Scientist: What surface does this minibinder cover on Frequenin-1-like from Branchiostoma? The target sequence is: MGILWSKVKESRERKKVLSKVGPTTHFARHEAEYWMKIFYQDVPNGKLSEAEFVEYFGNFYTSADDGSKTTLARQIFKAFDRNNNGHVSLREYLHGMSTLLRGNTLEKLEWAFILFDVDGDGLVSKEDMGGVLMLYNDLRTNKEGGISEEQLAAIIDHEFPLIDRTGKGRLGKRQFIEGVSRSHRLLEIMPIR

The starting binder is: SEEERNEELEEEAYELIEKAQEYRKKNGKNGDKKASRYPYIVAFFVLFFISIISIIAELLRRQ

Predicted starting complex, target first:
């Protein structure tokens, strides 16, 4: 009797959260509900901590060394912890999934800036770009022969100064997005549809 | 197109769920309670990171 009432109460509270958050995403109600169920299976209290994520990430990816795994896990977690309160909520999770599965390229580039902004200070350095792209390269299995370290360094050495027109060595959000999207293929393959 | 790209990402998300379920099944047999709480959320965050950064990597590779 008490167990059944606890389950009903939890279900009602989760549905209240979904009703507030779901409409603010690209998801239809049933889609948001599906992803919500997946979230609560792993995060029953509705708040994923950084410590939990780092631990879970390390157990899932055993091939990288501990330092690299911890660094990557923290960078991914920070991108989702949008209010910087040390926890990822259902809201933050659903917005990230909404962007990934339903977002346009510009929405995704906005998230890319957040991932590259390692310090959270609103600026992306050449070192930040190189570091994040190397972590990306390390994560990819060799399905298509990813970017070599030398190729990446050469690309960044060439492209970063073209974006950083003031020569300050750091890029703001608008500068980053405009620079990486300048006459790029994404605008051509993303005509107004 | 964006829609085609998003459809491919959704298929990858479902494949990651399947992989995570297999991981849970294998590791849950030994009574490891953490295995069942672990695989889905991590897989989605990793997919998110790879997918978002790949946009930047592709743009840079064209140069």
């Amino acid at each position: 009797m008490g167990i059944l009432w606890s389950k009903v109460k939890e279900s009602r509270e989760r549905k209240k959260v979904l009703s507030k958050v779901g409409p603010t995403t690209h998801f239809a109600r049933h889609e948001a509900e599906y992803w919500m169920k997946i979230f609560y299976q792993d995060v029953p209290n509705g708040k994923l901590s950084e410590a939990e994520f780092v631990e879970y990430f390390g157990n899932f990816y055993t091939s990288a060394d501990d330092g690299s795994k911890t660094t990557l896990a923290r960078q991914i977690f920070k991108a989702f912890d949008r209010n910087n309160n040390g926890h990822v909520s259902l809201r933050e999770y659903l917005h990230g999934m909404s962007t990934l599965l339903r977002g346009n390229t510009l929405e995704k580039l906005e998230w890319a800036f957040i991932l590259f902004d390692v310090d959270g200070d609103g600026l992306v350095s050449k070192e930040d770009m190189g570091g994040v792209l190397m972590l990306y390269n390390d994560l990819r299995t060799n399905k298509e022969g990813g970017i070599s370290e030398e190729q990446l360094a050469a690309i960044i050495d060439h492209e970063f100064p073209l974006i950083d027109r003031t020569g300050k060595g750091r890029l703001g959000k608008r500068q980053f997005i405009e620079g990486v999207s300048r006459s790029h293929r994404l605008l051509e393959i993303m005509p107004i549809r | 197109s964006e829609e085609e790209r998003n459809e491919e990402l959704e298929e990858e998300a479902y494949e990651l769920i399947e992989k995570a379920q297999e991981y849970r099944k294998k590791n849950g047999k030994n009574g490891d309670k953490k295995a069942s709480r672990y695989p889905y959320i991590v897989a989605f965050f990793v997919l998110f990171f790879i997918s978002i950064i790949s946009i930047i990597a592709e743009l840079l590779r064209r140069q």

Colleague: It covers a largely helical, hydrophobic surface bordered by charged residues. The binder's second helix supplies most of the nonpolar contacts, helped by its first helix and connecting loop. Every structure and binding outcome here is computed, not measured.

Scientist: The first trial pairs binder substitutions S36R and F45I. Are they worth keeping?

Colleague: No, predicted binding declines. S36 has no steady partner, while F45 nestles against target L48, F53, I76 and F80. The variant cannot be placed reliably. Isoleucine may underfill that pocket, but either substitution could be responsible.

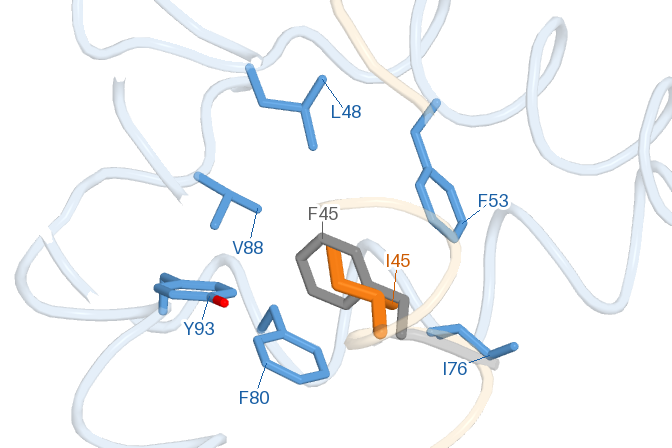
F45I, with the old side chain gray, the new one orange, and target residues including L48, F53, I76 and F80 blue. Here and below, any dashes link polar atoms that lie close in one sampled model; only those that persist from model to model count as bonds in the text.

Scientist: Is the Y38G variant a stronger binder?

Colleague: Yes, it is predicted to be far stronger, and becomes the working design. In the loop, tyrosine lies against target Y56, N59 and F60. Glycine instead makes a backbone hydrogen bond to target D42, while binder Y23 and R37 take over target F60 and Y56, respectively. Removing the side chain may let the loop settle better.

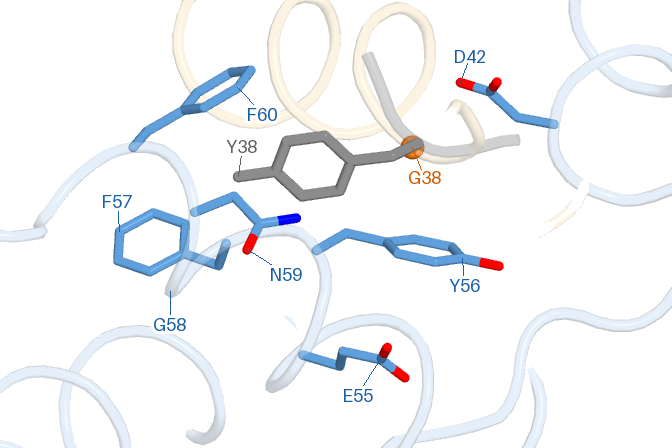
Y38G beside target D42, Y56, N59 and F60.

Scientist: Is E10Y with G38R a gain or a loss?

Colleague: A large predicted loss, with no dependable pose. The pair removes both the loop glycine and the first-helix carboxylate that forms a salt bridge with target R102. Either could matter.

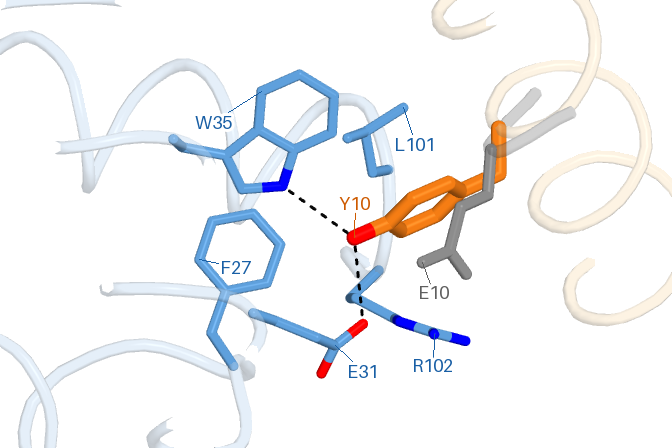
E10Y near target E31, W35, L101 and R102.

Scientist: Would I41L with I55L disrupt binding?

Colleague: Yes, modelled binding weakens. In the second helix, L41 keeps isoleucine's partners and adds target V43 and Y56, while L55 keeps target K108 but loses L109. Branching may affect the fit, though the contacts give no clear explanation.

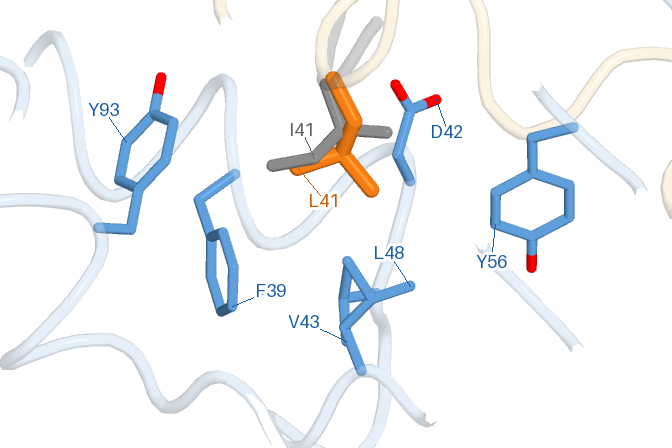
I41L among target F39, D42, V43, L48, Y56 and Y93.

Scientist: Would I55T with L60M be worth adopting?

Colleague: No, computed binding declines. The smaller, polar threonine loses target L109. Near the helix's end, methionine trades the target's S181 to H184 stretch and L187 for I155, I156 and E159. Losing target L109 again is suggestive, but position 55 isn't changed alone.

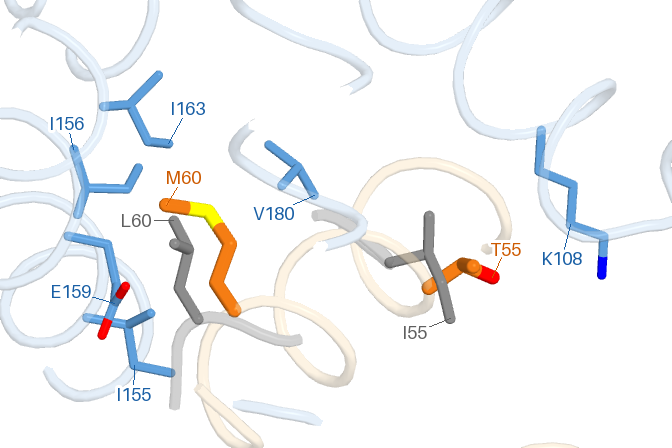
L60M and I55T with target K108, I155, I156 and E159, the old binder overlaid on the new pose.

Scientist: Does G38A with E58Y make a stronger binder?

Colleague: No, a much weaker one is predicted. Alanine touches target D42 and Y56 but lacks glycine's backbone hydrogen bond. Binder position 58 has no stable partner either way, so I suspect even a methyl group disturbs the loop.

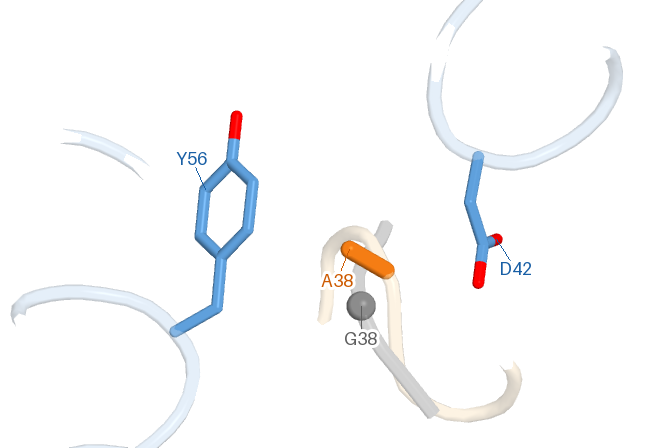
G38A beside target D42 and Y56.

Scientist: Is Y40L with E58R a gain or a loss, in your view?

Colleague: A loss, by the prediction. Early in the second helix, leucine retains tyrosine's contacts with target I38, Q41 and D42, including the backbone hydrogen bond, and R58 finds no lasting partner. These contacts don't explain the decline.

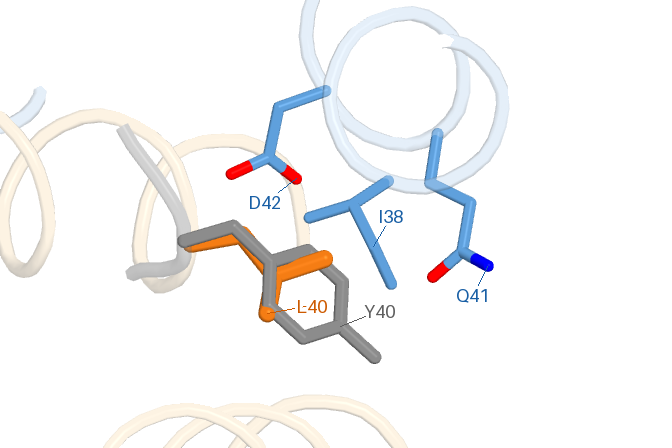
Y40L against target I38, Q41 and D42.

Scientist: Would L59K disrupt binding?

Colleague: Yes, binding is expected to suffer. Leucine, late in the second helix, rests on target T105 and L109, while lysine holds neither. A charged side chain seems a poor replacement for that nonpolar packing.

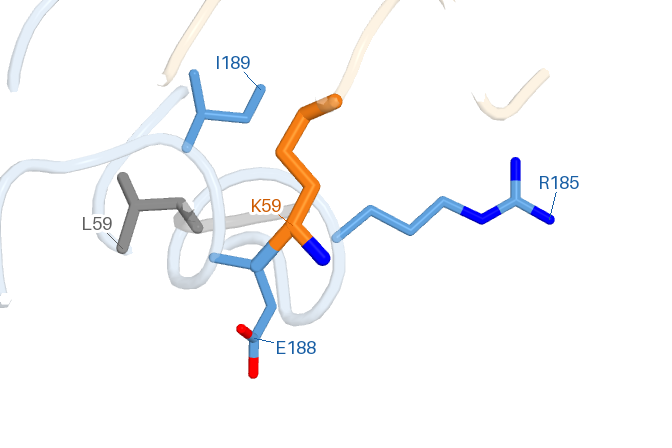
L59K with target R185, E188 and I189, the old binder overlaid on the new pose.

Scientist: Are R37E and Y40G worth keeping together?

Colleague: No, predicted binding falls sharply. The loop's charge reversal keeps target Y56 but loses P44. G40 gives up target I38 and Q41 and only grazes D42. Glycine may also loosen the helix, though the two effects cannot be separated.

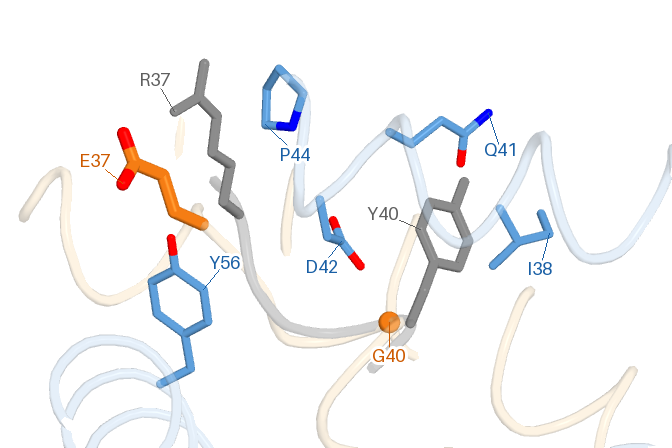
R37E and Y40G near target I38, Q41, D42, P44 and Y56.

Scientist: Is the variant with I17L and I56V stronger?

Colleague: No, it is modelled to bind about as well, so neither is retained. In the first helix, L17 adds target Y34 to W35 and I38. In the second, V56 exchanges target V180 and M190 for F116 and F176. Both remain hydrophobic, which may explain the tolerance.

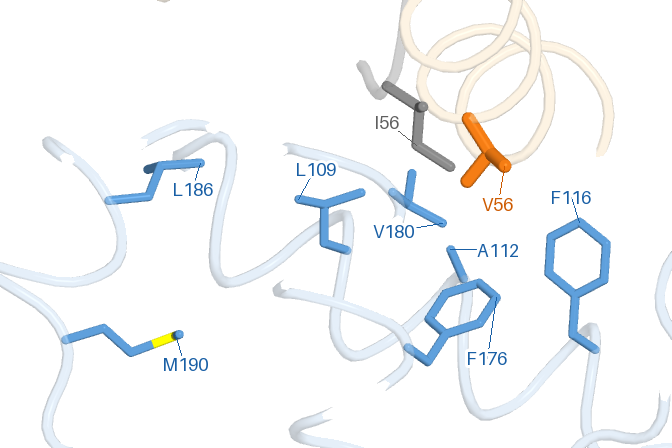
I56V among target F116, F176, V180 and M190.

Scientist: Would you call A57G a gain or a loss?

Colleague: Seemingly neither; the prediction is a wash, and alanine stays. Its methyl meets target M190, whereas glycine just brushes L187 and M190, suggesting this contact contributes little.

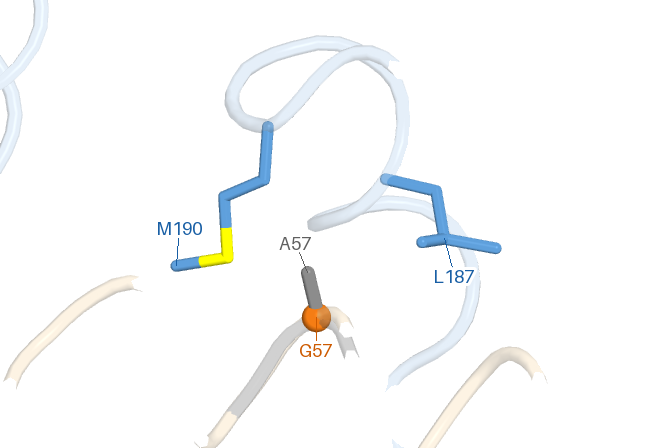
A57G beside target L187 and M190.

Scientist: Would L47F with S54E disrupt binding?

Colleague: No, the pair enhances predicted binding and joins the working design. Both sit in the second helix. F47 covers target L100, as leucine does. E54 preserves serine's hydrogen bond to target Y136, leans against that residue, and reaches target K143 for a salt bridge. The longer, charged side chain plausibly helps, but the phenyl ring may too.

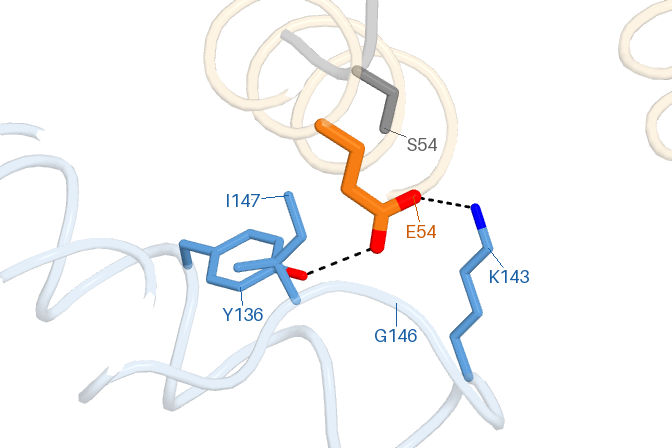
S54E near target Y136 and K143.

Scientist: If L60I were adopted, would it be worth keeping?

Colleague: Not especially; computed binding barely changes, so leucine stays. In this working design leucine touches target I155, E159 and V180, while isoleucine meets S181, H184 and L187. The two patches may serve similarly well.

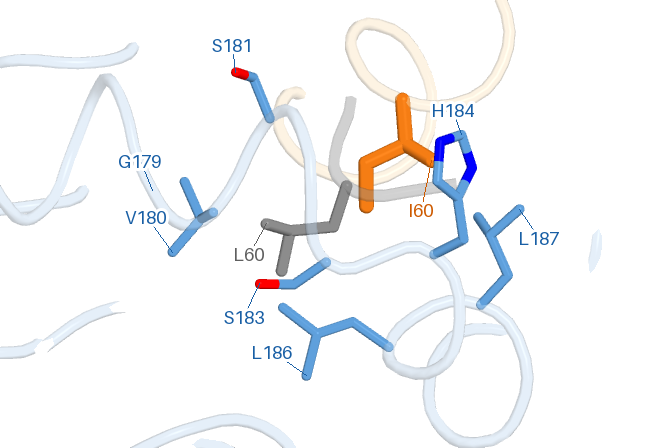
L60I near target V180, S181, H184 and L187.

Scientist: Do I41Y and F49L give a stronger binder?

Colleague: No, a far weaker one in the model. Y41 gains target V43, F53 and Y56 but loses F39, Y93 and the backbone hydrogen bond to D42. L49 gains target I76 but loses V132, L135 and Y136. One may be too bulky and the other too small; this trial doesn't distinguish them.

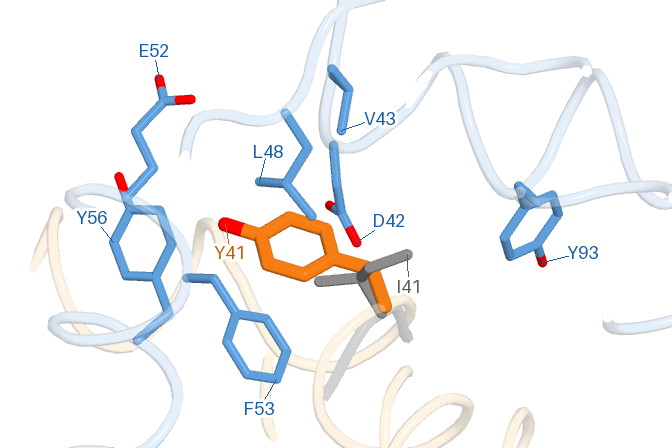
I41Y among target D42, V43, L48, F53 and Y56.

Scientist: Is I17V with F44L a gain or a loss?

Colleague: A predicted gain, and both are carried forward. V17 still touches target W35 and I38. L44 keeps target M97 and trades F80, Y93 and G96 for W35. Since both now meet target W35, smaller side chains may let the helices fit around it better, though neither earns the credit alone.

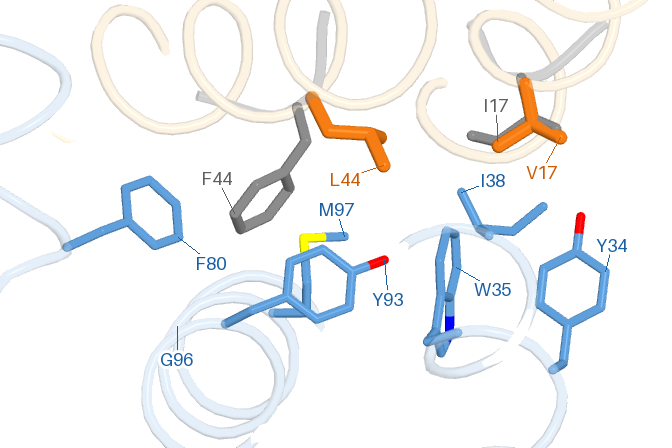
F44L and I17V with target W35, I38, F80, Y93 and M97.

Scientist: Which design is best overall?

Colleague: The one carrying I17V, Y38G, F44L, L47F and S54E, with a confidently modelled interface and far better predicted binding than the start. Its sequence is: SEEERNEELEEEAYELVEKAQEYRKKNGKNGDKKASRGPYIVALFVFFFISIIEIIAELLRRQ

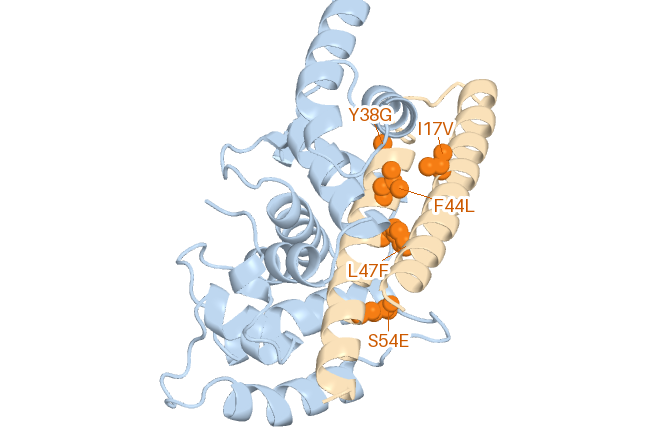
The final complex, with the target pale blue, the binder pale orange and side chains differing from the start as orange spheres.

Scientist: So what does this target want from a binder?

Colleague: The predictions favor a hydrophobic second helix: I41 against target F39 and Y93, F45 against target F53 and F80, F48 against target W111, and F49 against target L115 and L135. They favor glycine at binder position 38, with Y40 and I41 offering backbone hydrogen bonds to target D42, and nonpolar I55 and L59 near target K108 and L109.

As pairs, they favor compact V17 and L44 around target W35, and aromatic F47 with acidic E54. In the final model E54 keeps its hydrogen bond to target Y136 but not its salt bridge, while binder E10 still pairs with target R102. Binder positions 56, 57 and 60 appear to tolerate some modest changes.

The predictions disfavor side chains at binder position 38 and lysine at 59. Less certainly, because those substitutions come in pairs, they argue against removing the rings at 40, 45 and 49, or replacing isoleucine at 41 and 55.